Researcher: The target is the antirestriction protein ArdA from Lentzea, or possibly one domain of it: MGASGWIRYAEYDPDPVVVLNALHAQELAGGEYHWAEPGVPRPASVQELQELYGVHECLPLECTHSVLDIFDIHYGAADVAWAMRPLDEATIQEKFGTLTPTREQFDAVYEADELFCERASGCFTTLYVDGVPATTAVWGVTGD

The starting nanobody is: EVQLVESGGGLVQAGGSLRLSCVASGITISYLPMAWYRQPPGNERDWVATILGRDAAYADSVKGRFTVSRDNAKNTLYLQMNSLEPEDTATYYCWDLLNRIWGQGTLVTVSS

Here is the predicted structure of the unmutated complex.
Amino acid sequence: MGASGWIRYAEYDPDPVVVLNALHAQELAGGEYHWAEPGVPRPASVQELQELYGVHECLPLECTHSVLDIFDIHYGAADVAWAMRPLDEATIQEKFGTLTPTREQFDAVYEADELFCERASGCFTTLYVDGVPATTAVWGVTGD
Amino acid sequence: EVQLVESGGGLVQAGGSLRLSCVASGITISYLPMAWYRQPPGNERDWVATILGRDAAYADSVKGRFTVSRDNAKNTLYLQMNSLEPEDTATYYCWDLLNRIWGQGTLVTVSS
């Protein structure tokens, strides 16, 4: 069956590791992510999730179909498995018509399916209110 | 204290093979997402491969030639490099994605 997309938003931080950690905590607390391991309780932490990868062979690359499948930030142009990359300035200008997109501008382009990431990877970009960074959007496509 | 120590680099002729090791101490890496990166002379670090659980992903330039693996009993990450090309010349680093720890690197030189 085909892959599905996910998107999350967090308060802006200049350090994307802070953003990623906040989204992980939010996702674990919410419990809405895909969990296909029968008889295994949902993990309480990212470390516990990673320990389950070491014990259970049936967990796939994108086992949660969520931001919990992302563990690193990659600053190059290529998509890297289990990492998220920032959109580059050329893409931001092309897709949004500005280097400081608002949430509304972002949503329009995202809903039009114009912001693709490779399976098992993620992308992120900063969203602005009155030219000031406010939100980080992080999205991805689950992969096998 | 947590350390990642790479070894196994050296000089090898094109077409040859080499296996790199990354021995971890102070942490157990058996369940961690772990990666290999390389830095060609005068260039930035490039992603090579990542292992997560039993799954691995590879950069296009090394697919089919390189294999990442780990030995949980030895707490060691490996990179098997076959059909080496001069373009594979670089310092190779292991990387702990979750804890964000680099090893010190091991130099691989592939001669024509």
């Amino acid at each position: 069956m085909g892959a599905s997309g996910w998107i999350r938003y967090a308060e802006y931080d200049p350090d994307p590791v802070v953003v990623l950690n906040a989204l992980h905590a939010q996702e674990l607390a919410g419990g809405e992510y895909h969990w296909a391991e029968p008889g295994v309780p949902r993990p309480a932490s990212v470390q516990e999730l990673q320990e389950l990868y070491g014990v259970h062979e049936c967990l796939p690359l994108e086992c949660t179909h969520s931001v919990l499948d992302i563990f690193d930030i990659h600053y190059g142009a290529a998509d890297v498995a289990w990492a998220m990359r920032p959109l580059d300035e050329a893409t931001i200008q092309e897709k949004f018509g500005t280097l400081t997109p608002t949430r509304e501008q972002f949503d329009a382009v995202y809903e039009a399916d114009e912001l693709f990431c490779e399976r098992a990877s993620g992308c992120f970009t900063t969203l602005y209110v009155d030219g000031v960074p406010a939100t980080t959007a992080v999205w991805g496509v689950t992969g096998d | 204290e947590v350390q990642l120590v790479e070894s196994g680099g050296g000089l090898v002729q094109a077409g040859g093979s080499l296996r790199l090791s990354c021995v971890a101490s102070g942490i157990t890496i058996s369940y961690l997402p772990m990666a290999w990166y390389r830095q060609p002379p005068g260039n930035e670090r490039d992603w090579v491969a990542t292992i997560l659980g039993r799954d691995a992903a590879y950069a296009d330039s090394v697919k089919g030639r390189f294999t990442v693996s780990r030995d949980n009993a030895k707490n060691t990450l490996y990179l098997q490099m076959n059909s080496l090309e001069p373009e594979d010349t670089a310092t190779y680093y292991c990387w702990d994605l979750l804890n964000r720890i680099w090893g010190q690197g091991t130099l691989v030189t592939v001669s024509s």

Where does it sit?

Modeller: On a patch of helices and loops. With both chains numbered sequentially, binder Pro33 and Leu97 meet target Phe71, CDR2 covers target Trp82, and binder Trp95 and Arg100 engage target Asp72. All structures and binding outcomes here are computed, not measured.

Researcher: The first candidate is p.Leu32Lys in CDR1, where leucine grazes target Gln50. True or false: predicted binding changes very little.

Modeller: False; it improves, making this the baseline. Lysine only brushes target Gln50 and Tyr53, while binder Leu98 shifts from target Val46 to Tyr53. That repacking may help, as may positive charge near an acidic target.

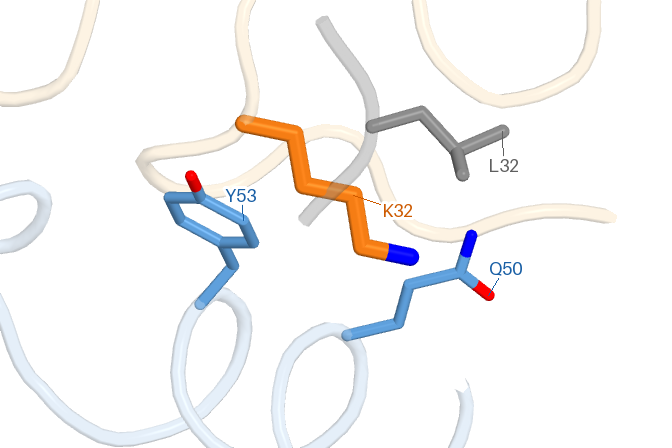
Position 32 in p.Leu32Lys beside target Gln50 and Tyr53, with the old side chain gray, the new orange and target residues blue. Only one of the repeated predictions is pictured each time, with dashes for its possible hydrogen bonds; the text goes by what most predictions agree on, which may be fewer bonds.

Researcher: Asp55 in CDR2 rests on target Trp82. Does p.Asp55His weaken or strengthen predicted binding?

Modeller: Weakens, so the baseline stays. Histidine also rests on Trp82, leaving the decline unexplained.

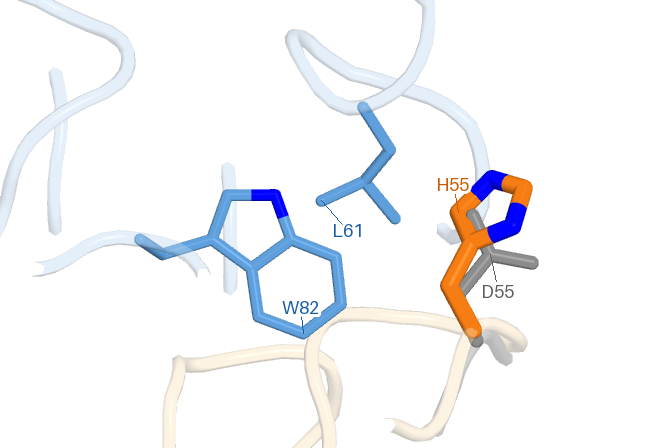
The p.Asp55His substitution with target Leu61 and Trp82.

Researcher: Binder Pro33 contacts target Phe71, Leu52 contacts Pro60, Phe71 and Trp82, and Ala57 contacts Trp82. Is modelled binding worse or better with p.Pro33Ile + p.Leu52Phe + p.Ala57Phe?

Modeller: Much worse, most likely, with no reliable pose. Three larger side chains may crowd the target's aromatic rings, but none can be singled out.

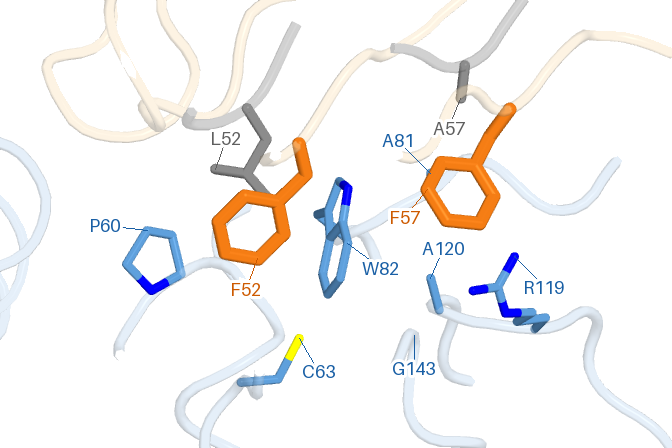
The p.Leu52Phe and p.Ala57Phe substitutions near target Pro60, Ala81 and Trp82.

Researcher: Leu97 in CDR3 lies against target Phe71 and Asp72. Is predicted binding preserved with p.Leu97Phe?

Modeller: No, it is sharply reduced, and the nanobody's placement becomes uncertain. A rigid ring may not fit where branched leucine does.

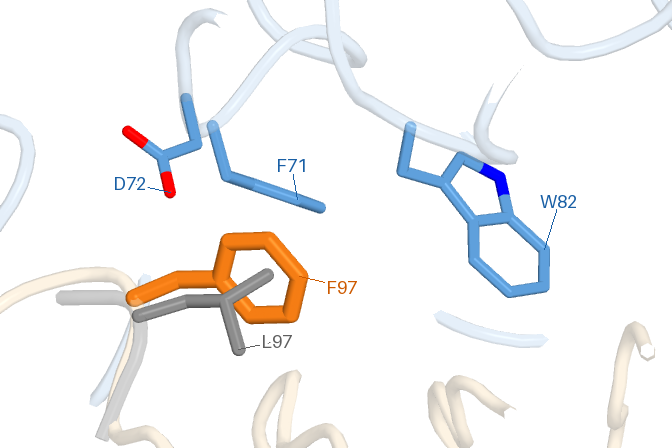
The p.Leu97Phe substitution with target Phe71, Asp72 and Trp82.

Researcher: Binder Ser30 skims target Tyr53 and Gly54, Tyr31 contacts Glu57, and Leu98 contacts Gln50, Tyr53 and Phe71. Up, down or flat: how does p.Ser30Arg + p.Tyr31Arg + p.Leu98Glu affect computed binding?

Modeller: Far down, without a dependable complex. Burying glutamate against aromatic rings could be costly, though either arginine may contribute.

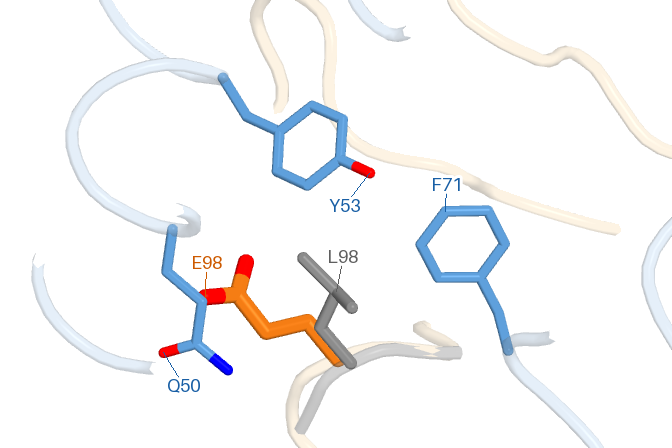
The p.Leu98Glu substitution, laid onto the baseline pose, with target Gln50, Tyr53 and Phe71.

Researcher: Next is p.Tyr31Ser + p.Gly53Leu + p.Ala57Val. Binder Tyr31 leans on target Glu57, Gly53 in CDR2 grazes it, and Ala57 meets Trp82. True or false: predicted binding hardly changes.

Modeller: False; it deteriorates greatly, and no clear pose emerges. Lost tyrosine packing and added CDR2 bulk are both plausible causes.

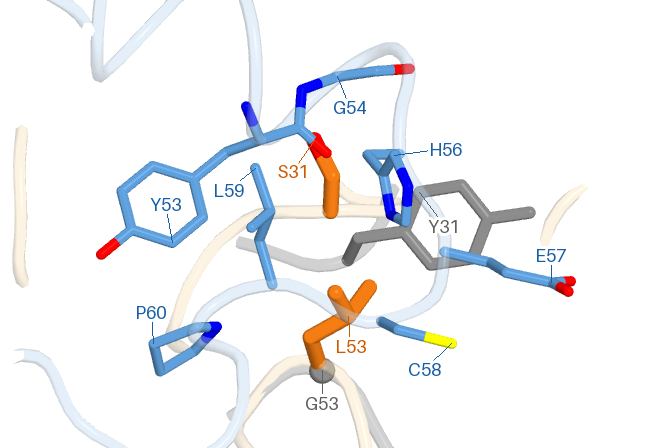
The p.Tyr31Ser and p.Gly53Leu substitutions, laid onto the baseline pose, near target Gly54, Glu57 and Pro60.

Researcher: Binder Lys32 brushes target Gln50 and Tyr53, and Leu97 contacts Phe71 and Asp72. Binder Arg100 touches target Val17, hydrogen-bonds to Phe71's backbone and forms a salt bridge with Asp72. Does p.Lys32Met + p.Leu97Lys + p.Arg100Lys weaken or strengthen modelled binding?

Modeller: Weakens it severely, leaving the pose unresolved. Charge may suit leucine's hydrophobic niche poorly, but the three effects are inseparable.

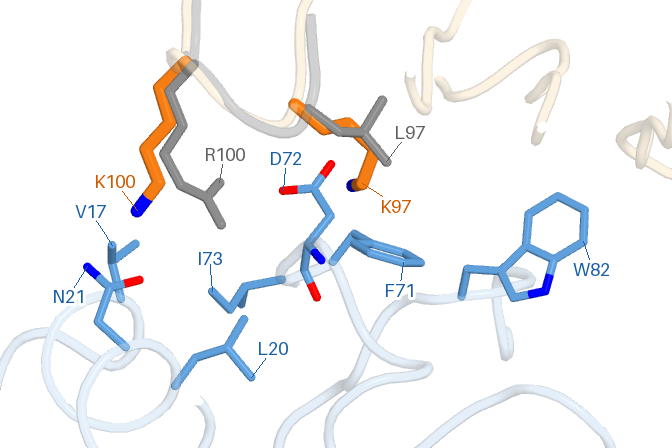
The p.Leu97Lys and p.Arg100Lys substitutions, laid onto the baseline pose, with target Val17, Phe71 and Asp72.

Researcher: Binder Tyr31 still leans on target Glu57. Is predicted binding worse or better with p.Tyr31Lys alone?

Modeller: Far worse, most likely, with no trustworthy placement. Although lysine could pair with glutamate, the ring's broad packing surface seems to matter more.

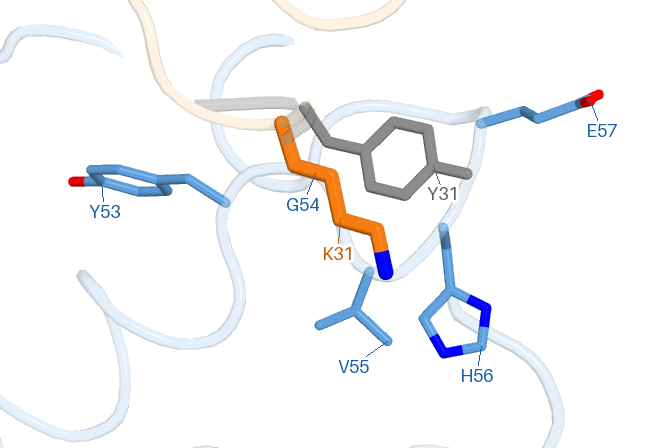
The p.Tyr31Lys substitution near target Gly54 and Glu57.

Researcher: Leu98 in CDR3 nestles against target Gln50, Tyr53 and Phe71. Is modelled binding preserved with p.Leu98Phe?

Modeller: Preserved and improved, so this becomes the baseline. Phenylalanine keeps those partners, and its ring probably complements the two aromatics. Binder Lys32 gains target Gly54 and binder Leu52 regains target Tyr53, though Arg100 loses its backbone hydrogen bond.

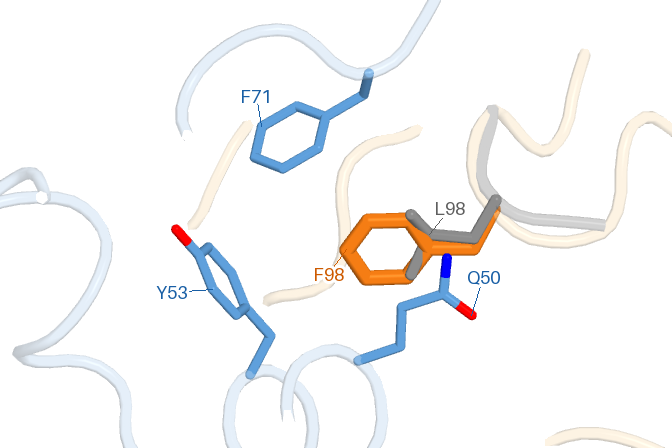
The p.Leu98Phe substitution with target Gln50, Tyr53 and Phe71.

Researcher: Binder Leu52 now contacts target Tyr53, Pro60, Phe71 and Trp82, Asp55 contacts Trp82, and Arg100 pairs with Asp72. Up, down or flat for predicted binding with p.Leu52Asn + p.Asp55His + p.Arg100His?

Modeller: Up, and all three carry forward. Binder His55 hydrogen-bonds to target Leu61's backbone and packs against Leu61, Trp82 and Asp144. Binder Asn52 keeps only Trp82, and His100 merely grazes Phe71, without the salt bridge. The new His55 contacts may outweigh those losses, but that substitution alone lowered predicted binding earlier, so any benefit seems to depend on context.

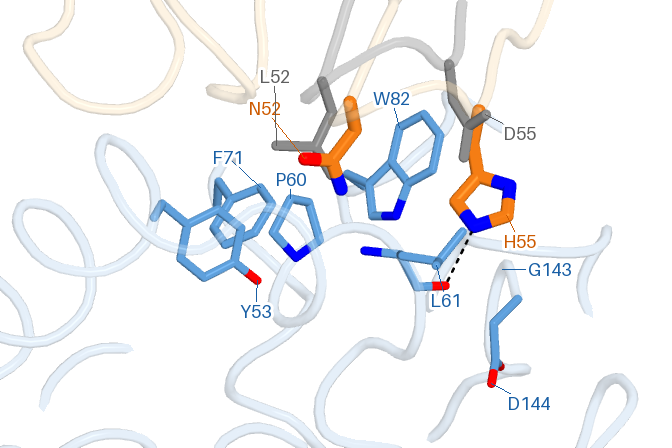
The p.Leu52Asn and p.Asp55His substitutions near target Leu61, Trp82 and Asp144.

Researcher: Binder Gly53 now just brushes target Pro60. True or false: p.Gly53Leu changes computed binding very little.

Modeller: False; it deteriorates sharply, and the pose becomes unreliable. There may be no room for a side chain, or the loop may need glycine's backbone freedom.

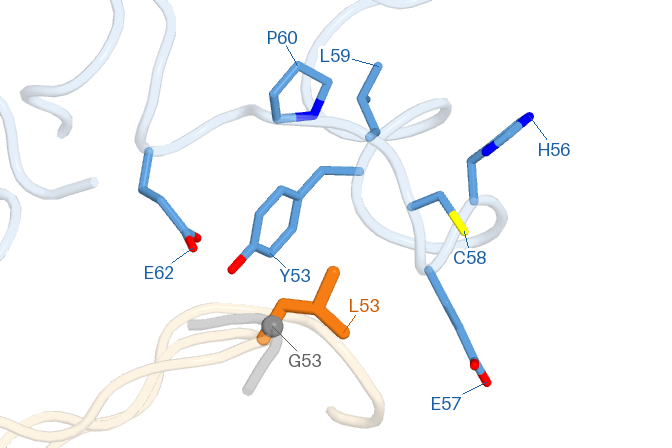
The p.Gly53Leu substitution near target Glu57 and Pro60.

Researcher: Binder Tyr31 covers target Gly54 and Glu57, Gly53 skims Pro60, and Leu97 contacts Phe71. Does p.Tyr31Arg + p.Gly53Gln + p.Leu97Phe weaken or strengthen predicted binding?

Modeller: Weakens it greatly, with no settled pose. Each position has already proved sensitive alone, so any could be responsible.

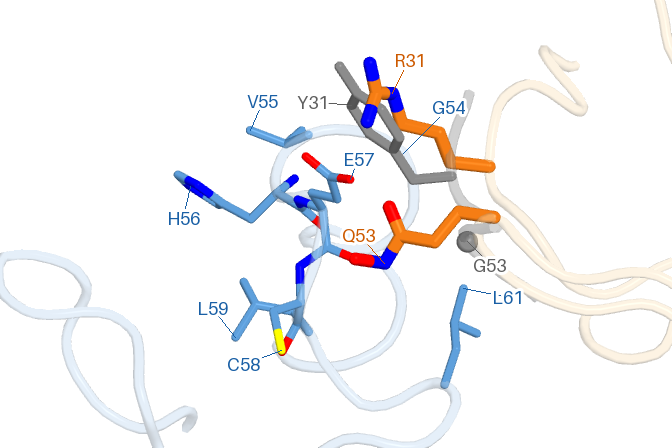
The p.Tyr31Arg and p.Gly53Gln substitutions near target Gly54, Glu57 and Leu61.

Researcher: Is modelled binding worse or better with p.Leu97Gly, which removes that binder side chain from target Phe71?

Modeller: Much worse, most likely, and no convincing complex forms. Glycine may leave a cavity and loosen CDR3. Since phenylalanine also fares badly, leucine's size and shape both seem important.

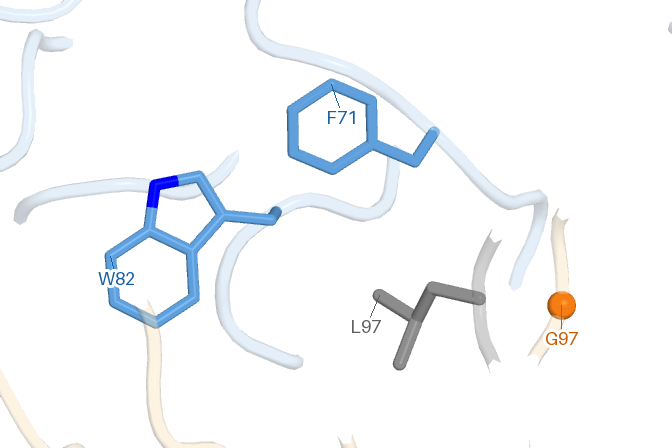
The p.Leu97Gly substitution, laid onto the baseline pose, with target Phe71 and Trp82.

Researcher: Binder Asn52 contacts target Trp82, Ala57 grazes Ala81 and Trp82, and Leu97 meets Phe71. Is predicted binding preserved with p.Asn52Val + p.Ala57Val + p.Leu97Phe?

Modeller: No, it falls steeply, and the placement is doubtful. Phe97 could account for that, given its earlier result, so the valines cannot be judged.

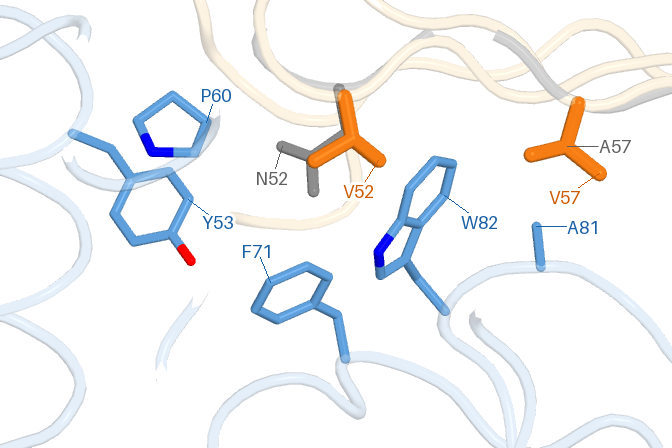
The p.Asn52Val and p.Ala57Val substitutions, laid onto the baseline pose, near target Phe71, Ala81 and Trp82.

Researcher: Binder Ser30 skims target Tyr53 and Gly54, Trp95 packs against and hydrogen-bonds to Asp72, and Phe98 contacts Gln50, Tyr53 and Phe71. Up, down or flat for computed binding with p.Ser30Ile + p.Trp95Phe + p.Phe98Trp?

Modeller: Far down. Binder Ile30 still only skims the target, Trp98 additionally reaches target Val46 and Leu49, and His100 gains a hydrogen bond to Asp72. Binder Phe95 touches Asp72 but lacks tryptophan's hydrogen-bond donor, and Lys32 loses target Gly54. Those losses or crowding by Trp98 might explain the drop.

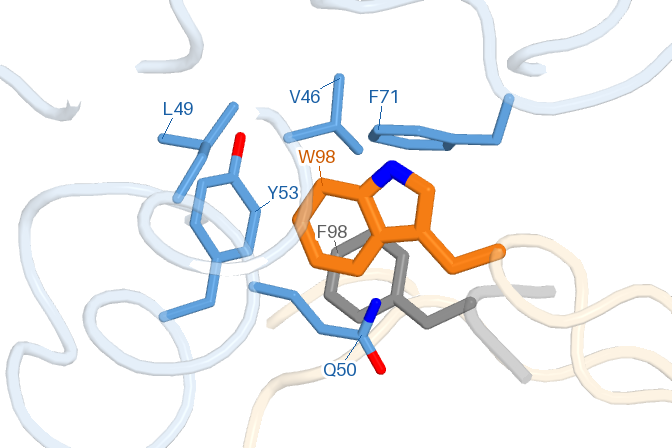
The p.Phe98Trp substitution with target Val46, Leu49, Gln50, Tyr53 and Phe71.

Researcher: Which design is best overall?

Modeller: The one carrying p.Leu32Lys + p.Leu52Asn + p.Asp55His + p.Leu98Phe + p.Arg100His, with a confidently modelled interface and far better predicted binding than the start: EVQLVESGGGLVQAGGSLRLSCVASGITISYKPMAWYRQPPGNERDWVATINGRHAAYADSVKGRFTVSRDNAKNTLYLQMNSLEPEDTATYYCWDLFNHIWGQGTLVTVSS

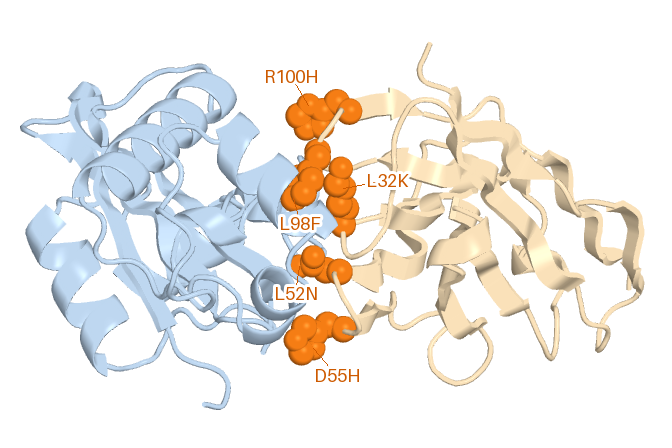
The final complex, target pale blue and binder pale orange, with side chains that differ from the start as orange spheres.

Researcher: What does this target want from a binder?

Modeller: The predictions favor close hydrophobic packing around target Phe71, from binder Pro33, Leu97 and Phe98, with the last also meeting target Tyr53. They favor Tyr31's ring over target Gly54 and Glu57, lysine at binder position 32 and glycine at 53. His55 suits target Leu61 and Trp82 when accompanied by Asn52 and His100. The best design also keeps binder Trp47 on target Val80 and Ala81, Thr50 on Trp82, and Trp95's hydrogen bond to Asp72, while Arg100's salt bridge appears dispensable. The predictions argue against trading binder Tyr31 for a positive charge, adding bulk at Gly53, or making Leu97 larger or smaller.